Designing a nanobody against a Lactococcus DUF3173 protein

The target is a DUF3173 domain-containing protein from Lactococcus, possibly just one domain of it.

Target sequence: MSQKLINKPIITSEDLEQLGIPPTQAKRVVHDAKKKAVSAGFTFYNGKQNFAPFKFICEIIGIGEVA

The binder is a nanobody, numbered sequentially along its chain rather than by an antibody scheme.

Starting design: EVQLVESGGGLVQPGGSLRLSCAASGVISSLNVMGWFRQAPGKGREFVATHGRSGTSGRTNYADSVKGRFTISRDNAGNSVYLQMNSLRAEDTAVYYCLFIRLDVGPERTLESYWGQGTQVTVSS

Predicted starting complex, target first:
């Protein structure tokens, strides 16, 4: 059984849940991706958003860097 | 499509070891992550470990509850993932599910997830 998420430039925790990831882990992934975004200079993400750029989401889950 | 075949579950005494295997077959991209989640009776599915693959690099992550006891690895081809579980405890009892996520790089970049059917691990005297 597969789940598919069409890539968006911005990924929410709900998007990750569509992949079957439990809510707690999905929120953790977004949280960590936001931290990477802030460290890279994207200080907009240093807030209460429940979303992060696709690039940093991929880095957190281990797929590597995506331009 | 990708198909996942899990194996290695079973009954083991506390302090024992098990090794889980998950083999992915079908169309496999070079950009993917494989890993394990588990679900104990009456609880939600929880993260255990992942092994990411991006070209020549690999990256592992572990849940705090299993660090130092569990080790995730992949074969050279990257189509199989293994979870070595040492120093098993009663609280590790769960159905362990294999996860495969791939990135399809084309006009639409998409993430696709595939989940295995699960293998039972029971840690009991």

The site includes the target's N-terminal stretch, S2 to N7, the region from L19 to Q25, and F54, G62 and I63. The binder's CDR3 runs along the N-terminal stretch, while framework residues F37 and F47 meet the target's Q25. Nothing here has been made or tested, so all structures and outcomes are computed. Each round is compared with the reference, the best design so far.

1. In the binder's CDR2, R53 hydrogen-bonds to target G62 and R59 to the E59 backbone. In CDR3, L111 and S113 pair their backbones with target L5 and Q3, and both touch L19. Is the combination R53->H, R59->H, L111->V and S113->I deleterious to binding? Yes, the prediction is strongly deleterious, and no reliable complex emerges. Valine may be too short or isoleucine too bulky near L19, but the substitutions cannot be separated.

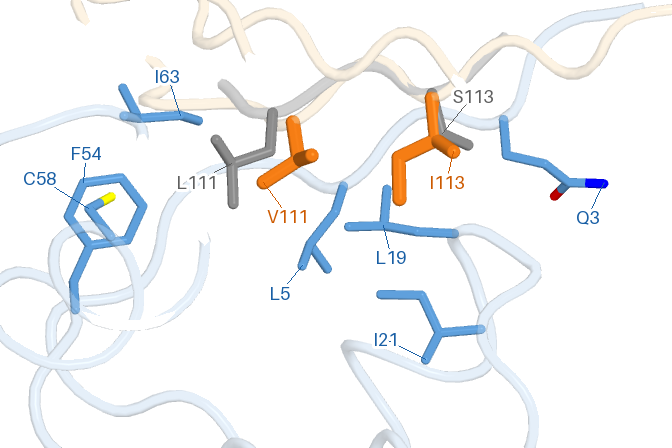
L111->V and S113->I laid onto the earlier pose near target L5, L19 and F54, with old side chains gray, new ones orange and target residues blue. Only one of the repeated predictions is pictured each time, with dashes for its possible hydrogen bonds; the discussion ignores those that don't recur across predictions.

2. Binder P107 has no steady contact, T110 rests against target K4 and I6, and S113 bonds to the Q3 and L19 backbones. Do P107->G, T110->S and S113->A reduce predicted affinity? No, they raise it, and all enter the reference. S110 keeps I6, A113 keeps its Q3 bond and touches L19 without bonding to it, and binder I101 gains target I61. Smaller residues may let CDR3 settle differently, though none earns individual credit.

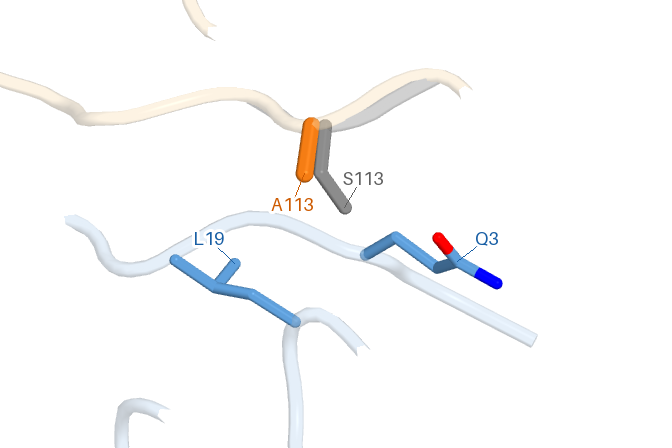
S113->A beside target Q3 and L19.

3. Binder L31 leans on target I63, I101 on I61, and L111 on F54 and C58. Do L31->M, I101->F and L111->V render the binder less effective? Yes, far less in the prediction, which cannot place it with confidence. All remain hydrophobic, so shape is the likely problem.

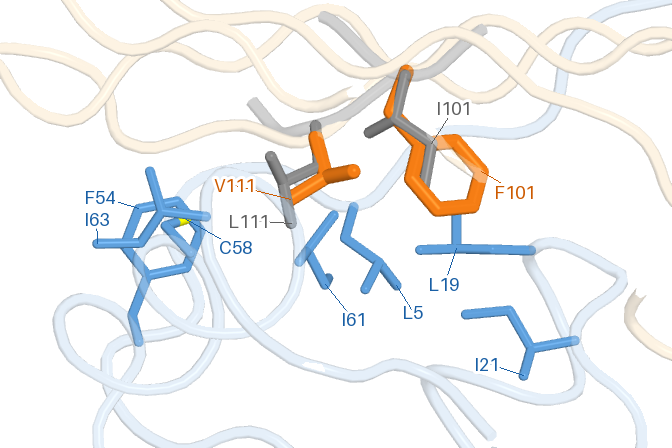
L111->V and I101->F among target L19, F54, C58, I61 and I63.

4. Binder N32, G52 and S54 only graze the target around G62, while I101 contacts I61. Are N32->D, G52->P, S54->R and I101->F deleterious together? Yes, severely so as modelled. F101 reaches target I21 as well as I61, but R54 finds no steady partner and binder R109 loses its bond to target A67. Proline may strain CDR2, offsetting any added packing.

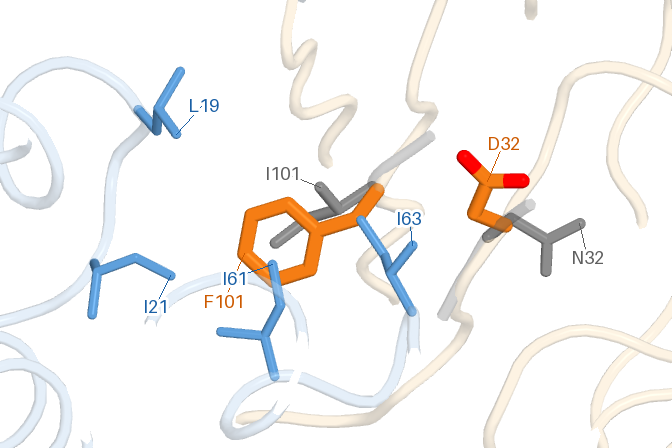
I101->F and N32->D with target L19, I21, I61 and I63.

5. Binder N32 and R102 brush target I63, L103 meets F54, I63 and V66, and L111 meets F54 and C58. Do N32->V, R102->N, L103->F and L111->F reduce affinity? Yes, the predicted drop is large, and the binding position becomes uncertain. Rings replacing both leucines could crowd target F54.

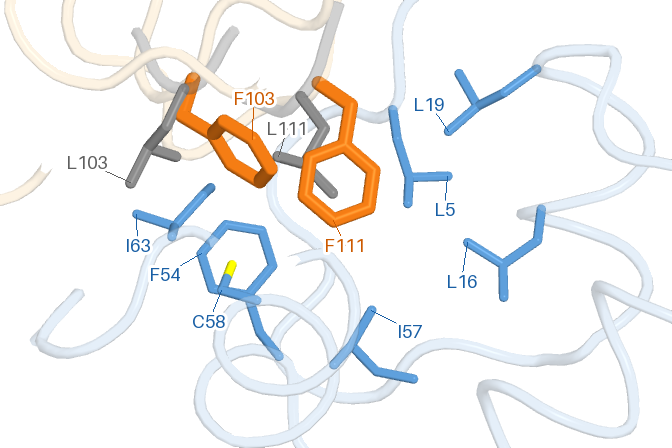
L111->F and L103->F around target L19, F54, C58 and I63.

6. Binder R53 bonds to target G62, R109 bonds to N7 and A67 and touches F54, and L111 sits against F54 and C58. Do R53->M, R109->Y and L111->Q make the binder less effective? Yes, it is expected to be much less effective, with no dependable docking. A polar glutamine in leucine's nonpolar surroundings is one plausible cause.

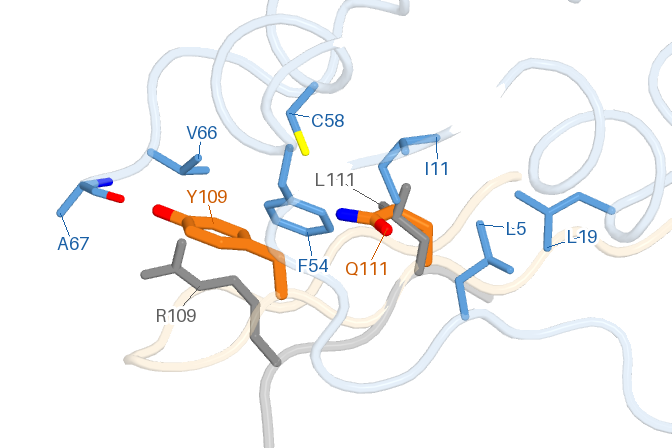
L111->Q and R109->Y laid onto the earlier pose near target L19, F54, C58 and A67.

7. Binder L31 contacts target I63, R53 bonds to G62, S110 touches I6, and A113 lies against L19. Is the set L31->V, R53->Y, S110->D and A113->L deleterious? Yes, heavily in the computation, which settles on no convincing complex. Either a charge beside I6 or bulk beside L19 could disturb the backbone pairing.

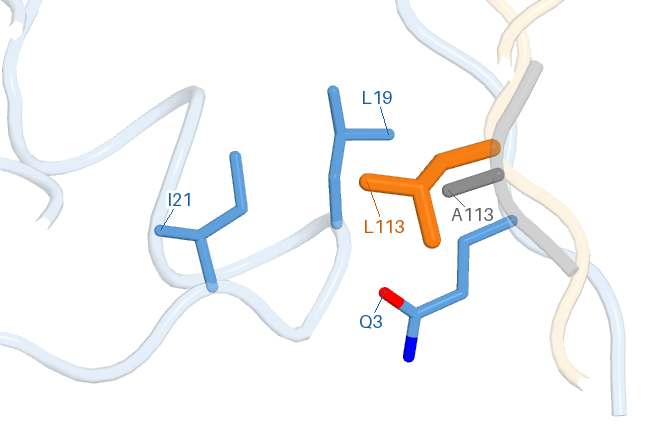
A113->L near target Q3, L19 and I21.

8. Binder R109 pairs with the target's N7 backbone, touches F54 and bonds to the A67 backbone. Does R109->F alone reduce affinity? No, it raises predicted affinity and joins the reference. F109 bonds through its backbone to N7 and K8 and nestles against N7, K8, P9 and F54. Binder S110 gains a bond to N7 and L111 regains L19, although E112 loses its salt bridge to K4. A flat, nonpolar ring probably suits the proline and aromatic surface better than a flexible, charged chain.

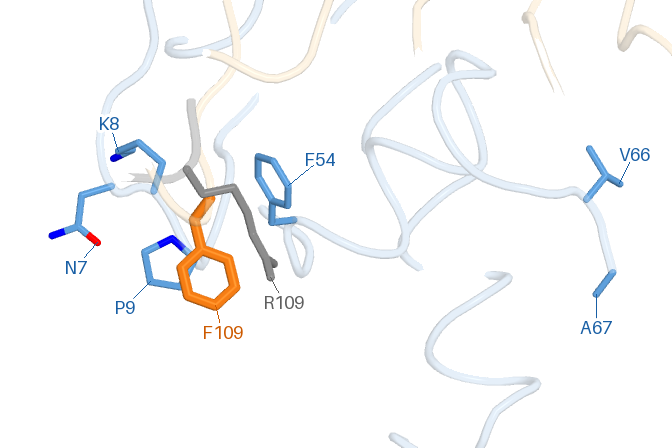
R109->F with target N7, K8, P9 and F54.

9. Binder S57, in CDR2, has no steady contact with the target. Does S57->T render the binder less effective? Yes, much less by prediction. T57 makes no steady contact either, so the contacts do not explain the result.

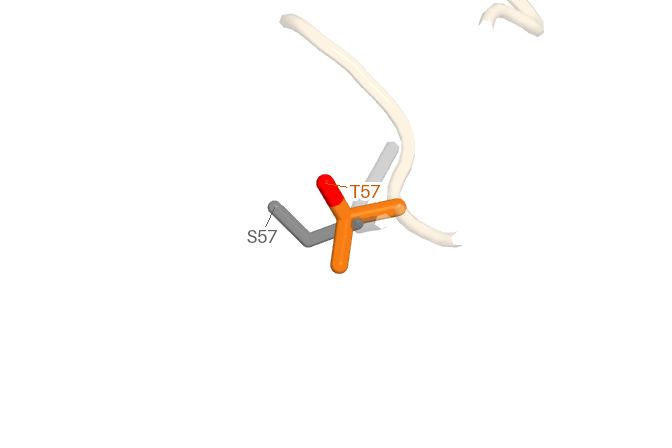
S57->T, with no target residue close enough to be drawn.

10. Binder G52, R53 and G55 skim the target's G62 to E65 loop, while E112 bonds to S2 and lies against K4. Are G52->Q, R53->S, G55->R and E112->L deleterious? Yes, the modelled penalty is large. Q52 contacts G62, but S53 and R55 find no steady partners, L112 merely brushes Q3 and K4, and binder F109 loses N7. Leucine cannot replace glutamate's side-chain hydrogen bond, which may loosen the N-terminal stretch.

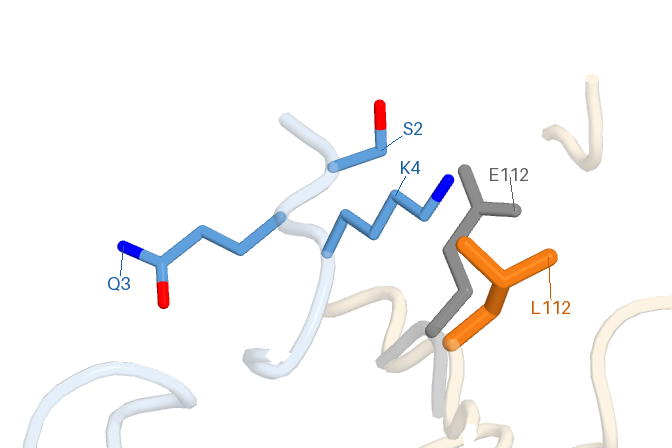
E112->L beside target S2, Q3 and K4.

11. In CDR1, binder L31 grazes target I63 and V33 contacts I61 and I63, while T56 and S57 in CDR2 have no steady partners. Do L31->Y, V33->A, T56->S and S57->T reduce affinity? No, they are predicted to raise it, and all pass into the reference. A33 adds G62, Y31 skims I63 to E65, binder R53 regains its G62 bond, and D104 forms a salt bridge with target K4. Alanine may let the target loop approach more closely. S57->T, costly alone, is tolerated in this company, though it still lacks steady contacts.

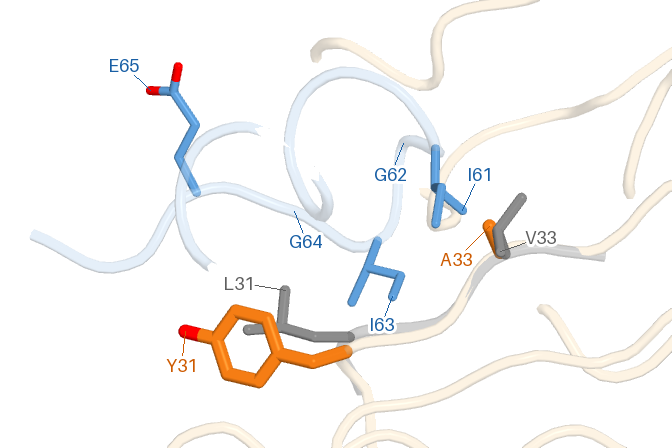
V33->A and L31->Y along target I61 to E65.

12. Binder A113 pairs with target Q3 and touches L19. Does A113->L alone make the binder less effective? Yes, far less in the model, which no longer positions it reliably. Leucine probably has too little room beside L19. That would fit rounds 1 and 7, and the tolerance of serine and alanine here.

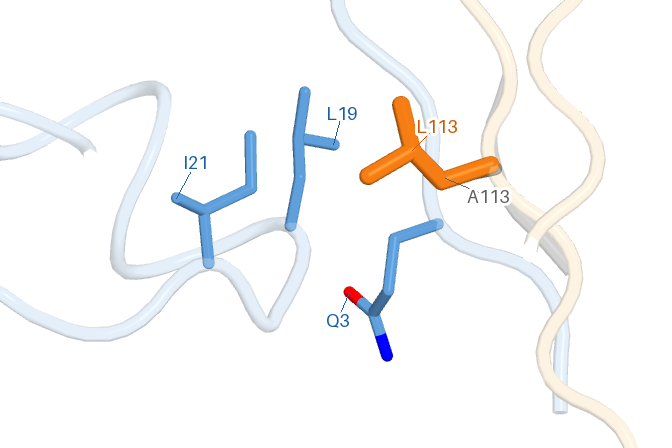
A113->L with target Q3, L19 and I21.

13. Binder F109 covers target N7 to P9 and F54, L111 contacts L19 and F54, and E112 bonds to S2. Are F109->L, L111->W and E112->D deleterious? Yes, strongly in the prediction, leaving no trustworthy arrangement. Tryptophan may overfill its space, while leucine lacks the ring and aspartate has less reach.

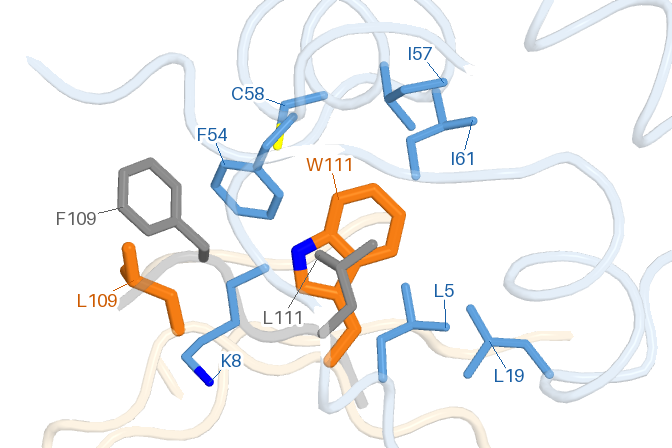
L111->W and F109->L near target K8, L19, F54 and C58.

14. Binder Y31 and R53 meet the target around I63 and G64, F109 lies against P9 and F54, and E112 bonds to S2. Do Y31->F, R53->V, F109->V and E112->S reduce affinity? Yes, the expected loss is large, and the interface is unresolved. Valine probably cannot span the surface F109 covers, though the other substitutions may contribute.

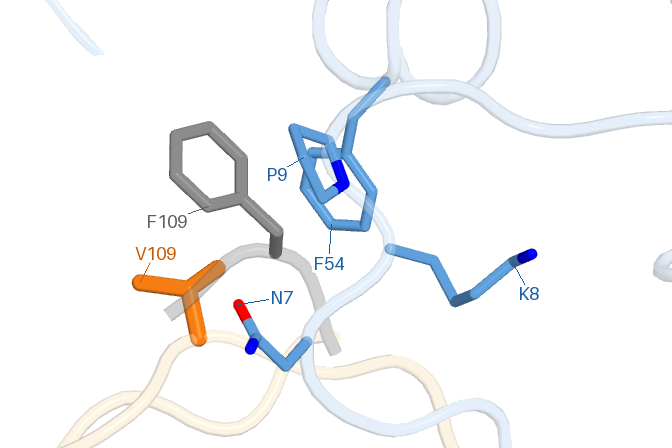
F109->V laid onto the earlier pose beside target N7, K8, P9 and F54.

15. Binder A33 touches target I61 to I63, G52 grazes G62, and E112 and Y114 both contact S2. Do A33->Q, G52->N, E112->Y and Y114->L render the binder less effective? Yes, much less as computed. Q33 and N52 bond to the I61 backbone, Y112 bonds to Q3, and L114 spreads over M1 to Q3. However, binder R53 loses its G62 bond, and both R53 and I101 lose I63. Larger residues at 33 and 52 may push that loop away.

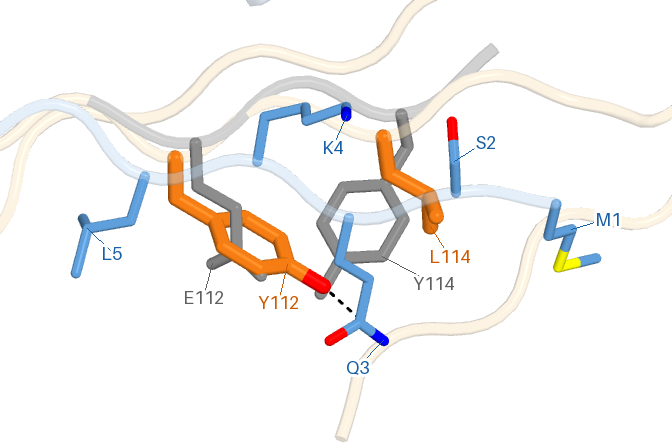
E112->Y and Y114->L along target M1 to L5.

16. Binder S110 touches target I6 and bonds to the N7 backbone. Is S110->E deleterious? Yes, it is predicted to be, though less drastically than the other losses. E110 keeps I6 but loses the N7 bond, and binder D104 no longer lies as closely against target K4. A short hydroxyl side chain seems better suited here than a long, charged one.

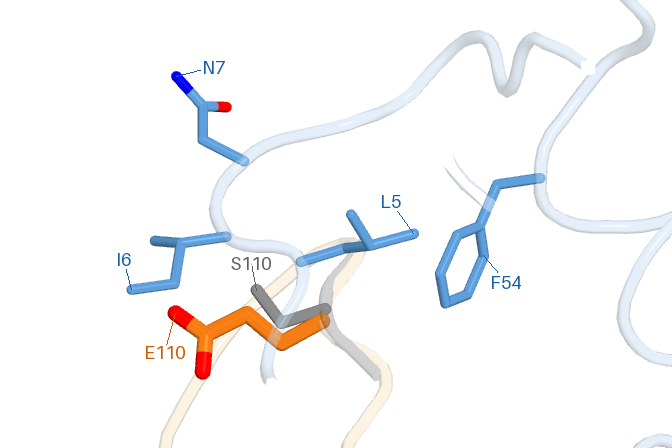
S110->E near target L5, I6, N7 and F54.

The best design is the reference from round 11, carrying L31->Y, V33->A, T56->S, S57->T, P107->G, R109->F, T110->S and S113->A. It is predicted to bind far better than the start, with a confidently modelled interface.

Final design: EVQLVESGGGLVQPGGSLRLSCAASGVISSYNAMGWFRQAPGKGREFVATHGRSGSTGRTNYADSVKGRFTISRDNAGNSVYLQMNSLRAEDTAVYYCLFIRLDVGGEFSLEAYWGQGTQVTVSS

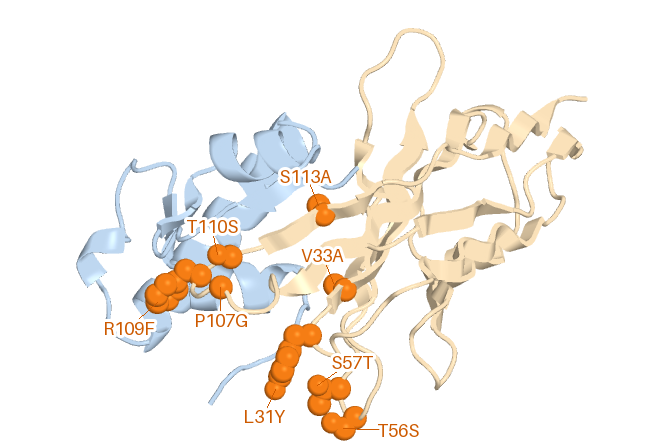
The final complex, with the target pale blue, the binder pale orange and side chains that differ from the start as orange spheres.

What does this target want? The predictions favor a CDR3 whose backbone pairs with target Q3, L5, N7 and K8. Single substitutions support phenylalanine at binder position 109 against P9 and F54, serine over glutamate at 110, and a small residue at 113 beside L19. Leucine at 111 and glutamate at 112 appear worth keeping, although their replacements were only tried in combinations.

At the target's I61 to G64 loop, the favored design has a small A33, aliphatic I101 and L103, and the backbone bond from R53. Binder D104 supplies a charge partner for target K4, while framework F37, F47 and W115 cover the G20 to Q25 region. The predictions argue against bulk at 113 and, more tentatively, against enlarging 33 or 52 or reshaping 111. They also warn that new contacts need not mean better binding, and that a residue outside the interface can still matter.